# Mutating an antibody Fv against a DUF4911 domain-containing protein

The target was a DUF4911 domain-containing protein from Planctomycetota.

Target sequence: MEFQTVGQEKDRFYSRLSMIPGIRPMPSVGDWILLQVARPAEVARRVARKFDATIISVPRHVDGAVRVTVRDPKTNERLLRTLREAVA

Starting Fv, numbered sequentially along each chain: VH: QVQLVESGGGVVQPGRSLRLSCAASGFTFRYDPMHWVRQAPGKGLEWVAIIGKASDDKYYADSVKGRFTISRDNSKNTLHLQMNSLRAEDTAIYYCARNQWFFTPDSIAYAMGVWGQGTTVTVSS VL: QSVLTQPPSVSEAPRQRVTISCSGSSSKFRRMHVNWYQQFPGKAPKLLIYYNNKRPSGVSDRFSGSKSGTSASLAISGLQSEDEAYYYCAALDSSRNVWVFGGGTKLTVL

Folding the sequences together gives this model.
Amino acid sequence: MEFQTVGQEKDRFYSRLSMIPGIRPMPSVGDWILLQVARPAEVARRVARKFDATIISVPRHVDGAVRVTVRDPKTNERLLRTLREAVA
Amino acid sequence: QVQLVESGGGVVQPGRSLRLSCAASGFTFRYDPMHWVRQAPGKGLEWVAIIGKASDDKYYADSVKGRFTISRDNSKNTLHLQMNSLRAEDTAIYYCARNQWFFTPDSIAYAMGVWGQGTTVTVSS
Amino acid sequence: QSVLTQPPSVSEAPRQRVTISCSGSSSKFRRMHVNWYQQFPGKAPKLLIYYNNKRPSGVSDRFSGSKSGTSASLAISGLQSEDEAYYYCAALDSSRNVWVFGGGTKLTVL
């Protein structure tokens, strides 16, 4: 099994997020990505129902966005599917 | 100002290969998905391929799958299309296009918002 | 793969209104969002409408879009000779990350 670095997985996750209608990922440093979405509280709520509370949050001082945590590739694939449903 | 300039078109025989390039300027190239779209003479637009920020995150139209490879060199702000096993039906003007996001109160939409002027590929015996 | 069907041509007199239809062949079309592109002969396409009915900055309000069910429409009111062009609908099949264009419609202003 080949390990991906956190930076490589973040790039993959970012890239996949940029393909989802209704989501615009923003460049960031760290193990999280800020996503521009139209209904951030609703999106965060829908995603949090299927994951633990640390996976997604609504940042206090950034309008129109959610913050998602970058995890392992398997978790991020589930998160991609869940986000696609949540912004639809 | 955002600008896309294609190059590398030409006349080639069937079965040969050709590599197209698209030089990008006026935006931070490495974050944006990029497209190739082609148009055969007298015909409509046909989407060919997209590549994301990650160089292995790429998707193709069925008509070119297995023969064409989209790639990007972010250090040089350049998009590429490697076209192998060329056929007469690949004859077209090839455009590169930049994915662009549009913000509305009810969604984040995206479309091919900026296009190059195209480069012509002719596959002829 | 999804197919988008447009009439090959439409025509109408100056100052009148014309509509151009775009029909999706797949049940997925109901959830897709339609973009429209304008292309003058010899020129690159230009984005005209995004997200079914929104106009980018600089596009006249004579252009409008709509979508319901398996069909989308581009409407052009107050037709001018400058509107003679090809018009393409497009949509993303987001489950496959594949874009599809309609066949295009040639608009003639009589």

All structures and outcomes below were predicted computationally, and none was verified by experiment.

## Round 1: VH I108V

VH I108V was superior to the starting design by the score and became the template. In CDR-H3, the isoleucine had packed against target G22, Q36 and V37 and shared a backbone hydrogen bond with G22. Valine kept the packing with target G22 and V37 and added I23, although this model lacked the hydrogen bond and the Q36 contact. A shorter side chain that is still β-branched may have fitted this target loop more closely.

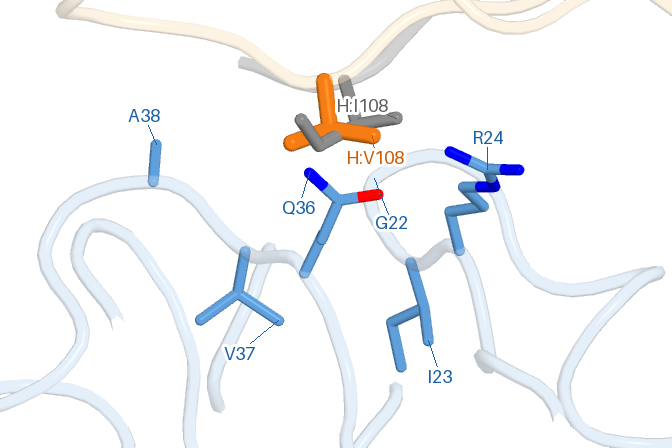
VH I108V is shown near target G22, I23, Q36 and V37, with the old side chain in gray, the new one in orange and target residues in blue. Each close-up shows one of several predicted models, with close polar atoms joined by dashes; the text counts only contacts that most of the models share.

## Round 2: VH A54D

VH A54D was expected to reduce affinity and was not kept. Both residues at this CDR-H2 position hydrogen-bonded to target S15 through their backbone. The aspartate also lay against target R12 without forming a salt bridge, and VH K53 gained packing with target D11. The cost of partly burying a carboxylate may have outweighed these additions.

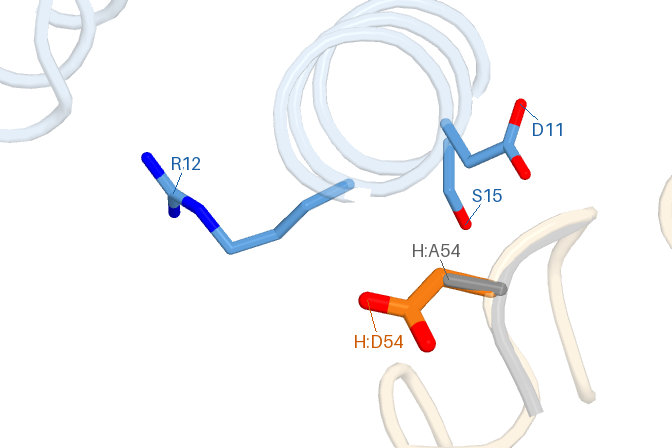
VH A54D is shown with target D11, R12 and S15.

## Round 3: VH D57E + W101Y

The pair VH D57E + W101Y was far inferior by the score, so the template stood. VH D57 had rested on target S15 and hydrogen-bonded to it, while VH W101 had contacted target S18 and R24 and bonded to the backbone of I23. The mutant could not be placed reliably on the target, which left no new contacts to interpret, and neither mutation could be blamed alone.

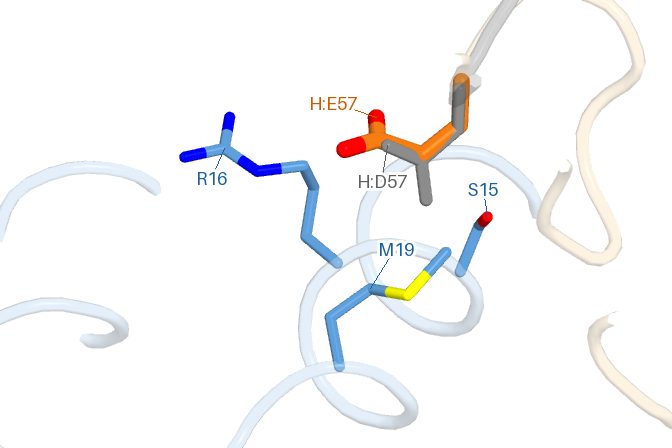
VH D57E is shown beside target S15, R16 and M19.

## Round 4: VH Y31M

VH Y31M was expected to hurt greatly and was discarded. Methionine in this CDR-H1 position met the same partners as tyrosine, target Y14 and P27, so the contacts did not explain the loss. One possibility is that a flat aromatic ring complements tyrosine and proline rings better than a flexible chain does.

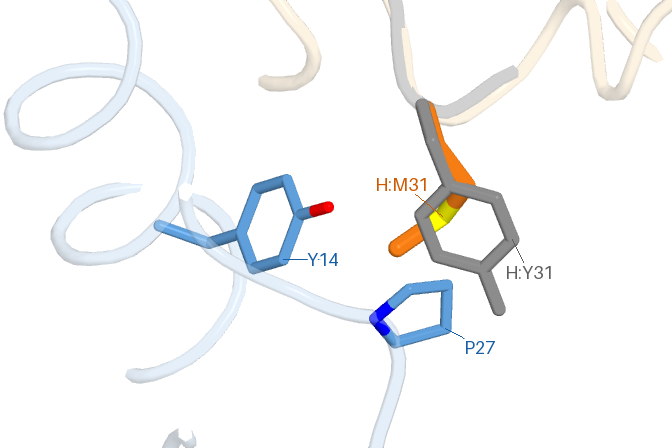
Target Y14 and P27 are drawn around VH Y31M.

## Round 5: VH N99Q + S107Y

VH N99Q + S107Y was expected to enhance affinity, and both mutations joined VH I108V in the template. The asparagine had made no consistent contact, whereas glutamine, one methylene longer, hydrogen-bonded to the backbone of target S18. VH residue 107 only grazed target A38, whether serine or tyrosine. The new bond offered a plausible explanation, but the two mutations were not tested separately.

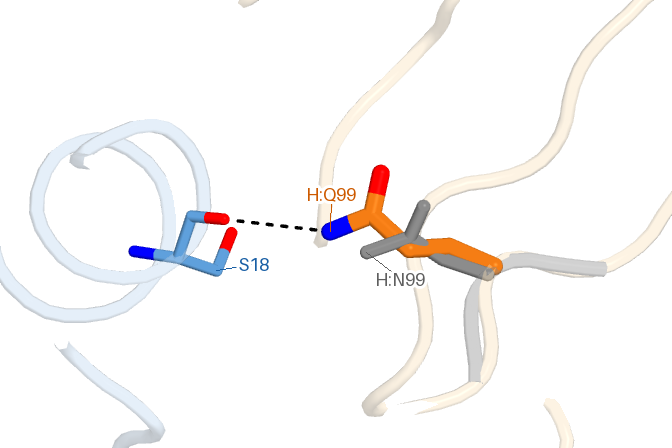
VH N99Q is shown next to target S18.

## Round 6: VH D57S + W101Y

By the score, VH D57S + W101Y was far inferior to the template and was dropped. Serine preserved the aspartate's hydrogen bond and packing with target S15, and VH D56 gained a contact with target R12. Tyrosine at VH 101 still met target R24 but lacked the tryptophan's contact with S18 and its bond to the I23 backbone. The presence of VH W101Y both here and in round 3 suggested that the indole mattered, although VH D57 had changed each time too.

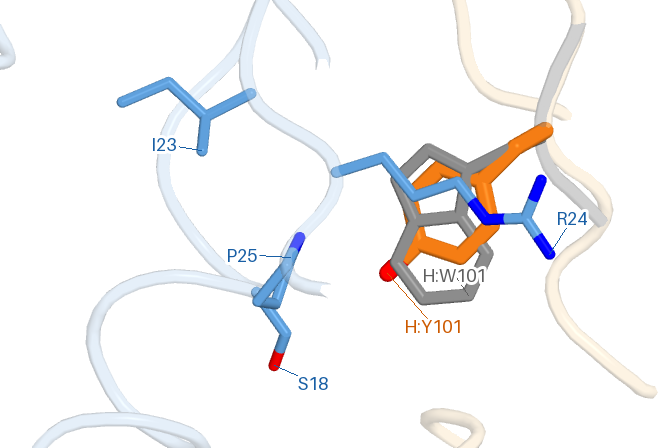
VH W101Y is shown with target S18, I23, R24 and P25.

## Round 7: VH D106F

VH D106F left the score essentially unchanged and was not adopted. The aspartate had only brushed target A38 and R39, and phenylalanine brushed A38 alone. Elsewhere, VH P33 lost its contact with target S18. Tolerance of such different side chains suggested that this position lay at the rim of the interface.

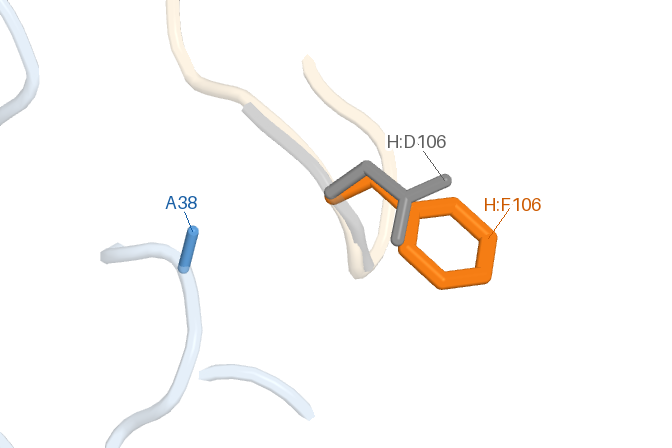
VH D106F is shown near target A38.

## Round 8: VH K53F + V108L

VH K53F + V108L was expected to reduce affinity sharply, and the template was retained. Phenylalanine lay against target D11, Y14 and S15 and kept the backbone bond to S15, but could not replace the lysine's salt bridge to D11. Leucine at VH 108 traded target V37 for R24.

The effects spread across the interface. Target S18 lost its contacts with VH P33, Q99 and W101, while new ones formed between VH D57 and target M19, VH F103 and target V37, and the VH D106 backbone and target R39. The missing charge pair, the loosening around target S18 or both could have been responsible.

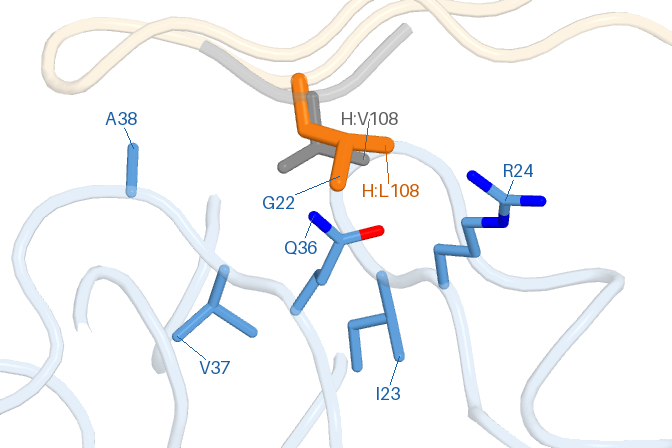
VH V108L is shown among target G22, I23, R24, Q36 and V37.

## Round 9: VH A54L

VH A54L proved far inferior by the score and was set aside. Leucine kept the backbone bond to target S15 and added packing with D11, R12 and S15, but VH P33 no longer reached target S18. Together with round 2, this suggested that there was little room beside the target helix for a larger side chain, whether charged or hydrophobic.

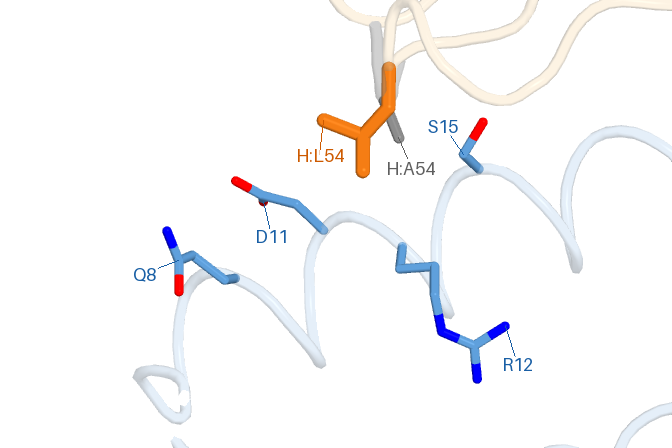
Target Q8, D11, R12 and S15 are drawn around VH A54L.

## Round 10: VH Y31H + D57N

VH Y31H + D57N was expected to hurt, and neither mutation was carried forward. Histidine retained the contacts with target Y14 and P27. Asparagine retained the hydrogen bond and packing with target S15 and also touched M19. No lost contact accounted for the decline, which may have reflected the smaller ring, the missing negative charge or both.

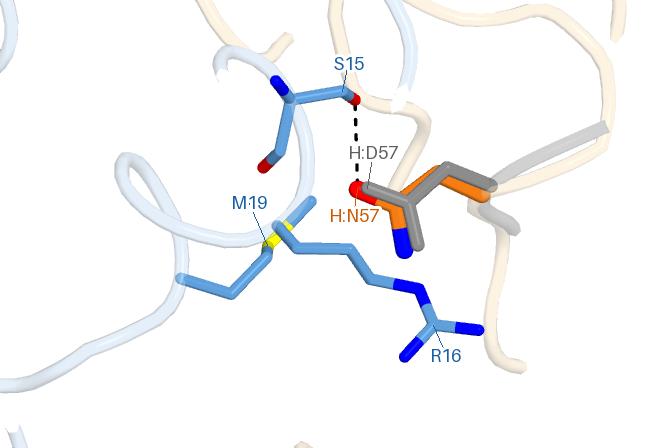
VH D57N is shown with target S15, R16 and M19.

## Round 11: VH Y110M

VH Y110M was expected to help and entered the template. The tyrosine, in CDR-H3, had hydrogen-bonded to the backbone of target M19 and leaned on P21. Methionine made only glancing contacts with target S18, M19, I20, P21 and I23, while VL L92 regained the packing with target P21 seen in the starting design. These contacts did not readily explain the gain, though a flexible side chain may have let neighbouring residues settle better.

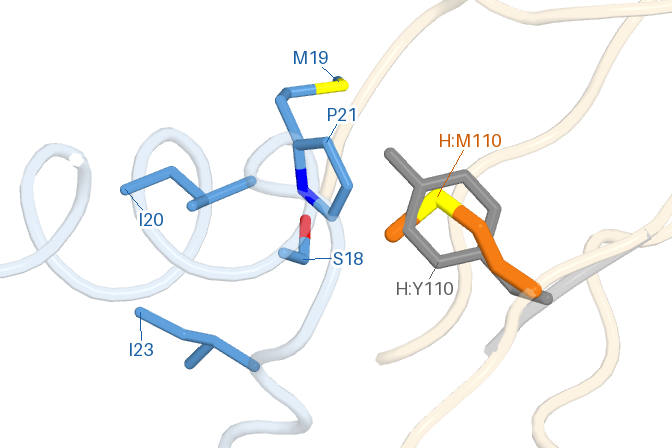
VH Y110M is shown alongside target S18, M19, I20, P21 and I23.

## Round 12: VH K53R + VL L92F

VH K53R + VL L92F was about level with the template by the score and did not replace it. Arginine preserved the salt bridge to target D11 and the contacts with Y14 and S15, adding some packing with D11. Phenylalanine in CDR-L3 covered target P21 as leucine had, and VH M110 now packed there too. Each mutation conserved the character of its position, cationic or hydrophobic, which probably explained the neutral result.

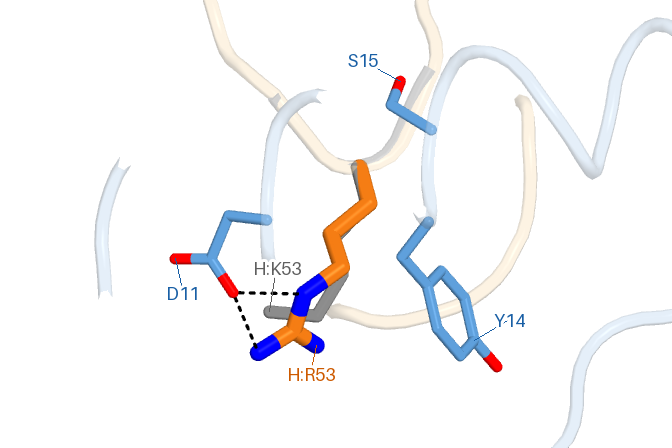
VH K53R is shown with target D11, Y14 and S15.

## Round 13: VH P33L

For VH P33L, a large reduction in affinity was expected, so proline stayed. Leucine extended this CDR-H1 contact from target S18 to include M19. However, VH Q99 lost its bond to the backbone of target S18, and VH V108 lost its contact with target Q36. The added bulk may have displaced CDR-H3, or removing proline may have loosened CDR-H1.

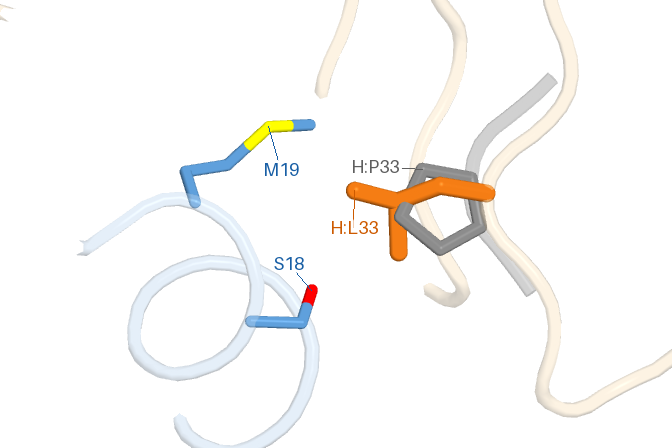
VH P33L is shown beside target S18 and M19.

## Round 14: VH D57Y

VH D57Y was expected to hurt severely and was rejected. The aspartate had hydrogen-bonded to target S15, but with tyrosine no dependable binding arrangement emerged. The same had happened with the glutamate-containing pair in round 3, whereas the serine and asparagine variants had kept the bond. This pattern suggested a site suited to a short polar side chain.

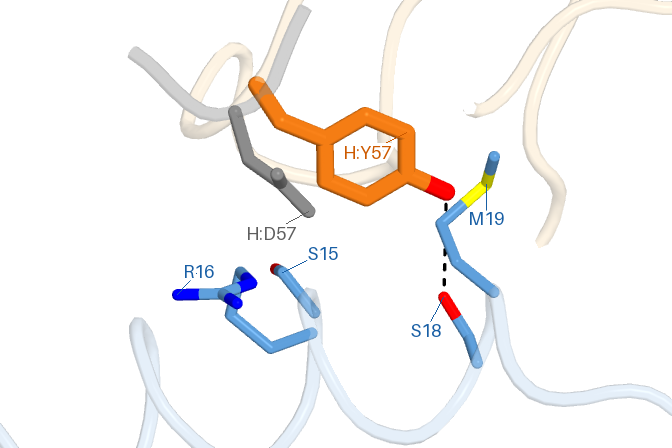
Target S15, R16, S18 and M19 are drawn around VH D57Y.

## Round 15: VH K53L + Y59W

VH K53L + Y59W was inferior by the score, leaving the template unchanged. Leucine contacted target D11, Y14 and S15 but gave up the salt bridge, and tryptophan rested on target M19 as tyrosine had. New salt bridges linked VH R30 to target D11 and VH D57 to target R16, and VH P33 reached target M19, yet these apparently did not compensate. With rounds 8 and 12, the result pointed to a preference for positive charge at VH 53, although that position was never mutated alone.

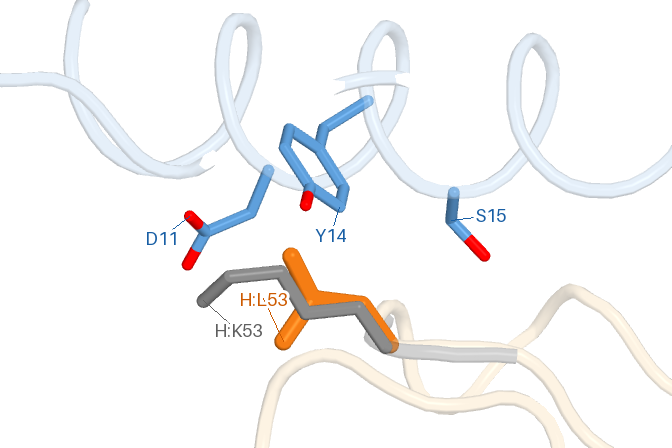
VH K53L is shown near target D11, Y14 and S15.

## Final design

The best design was the template from round 11, carrying VH N99Q + S107Y + I108V + Y110M. It was far superior to the starting Fv by the score, and its interface was predicted with confidence.

Final sequence: VH: QVQLVESGGGVVQPGRSLRLSCAASGFTFRYDPMHWVRQAPGKGLEWVAIIGKASDDKYYADSVKGRFTISRDNSKNTLHLQMNSLRAEDTAIYYCARQQWFFTPDYVAMAMGVWGQGTTVTVSS VL: QSVLTQPPSVSEAPRQRVTISCSGSSSKFRRMHVNWYQQFPGKAPKLLIYYNNKRPSGVSDRFSGSKSGTSASLAISGLQSEDEAYYYCAALDSSRNVWVFGGGTKLTVL

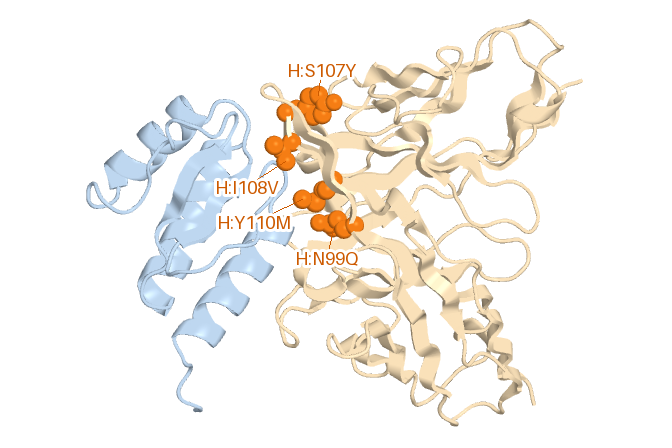
The whole final complex is shown with the target in pale blue, the Fv in pale orange and the side chains that differ from the start as orange spheres.

## What the predictions favored

Along the target helix that includes D11, S15, S18 and M19, the predictions favored a close fit by CDR-H1 and CDR-H2. This meant an aromatic tyrosine at VH 31 against target Y14 and P27, proline at VH 33, a small alanine at VH 54 and a short, polar aspartate at VH 57. Paired mutations suggested lysine or arginine at VH 53 opposite target D11. VH I50 and Y59 supplied hydrophobic cover for target M19.

In CDR-H3, the predictions favored a compact valine at VH 108 against target G22, I23, Q36 and V37, and methionine over tyrosine at VH 110. Glutamine at VH 99, bonded to the backbone of target S18, and tryptophan at VH 101, spanning target S18 and R24, were supported only by paired mutations, as was tyrosine at VH 107. The remaining contacts came from VH F103 on target R24 and Q36, a hydrophobic VL 92 on target P21, and VL S94, which touched target P21 and hydrogen-bonded to R84.

The predictions argued against larger side chains at VH 33, 54 and 57, loss of the ring at VH 31 and, less directly, loss of the charge at VH 53 or the indole at VH 101. Extra contacts alone were a poor guide, since several bulkier residues touched more of the target and were still expected to reduce affinity.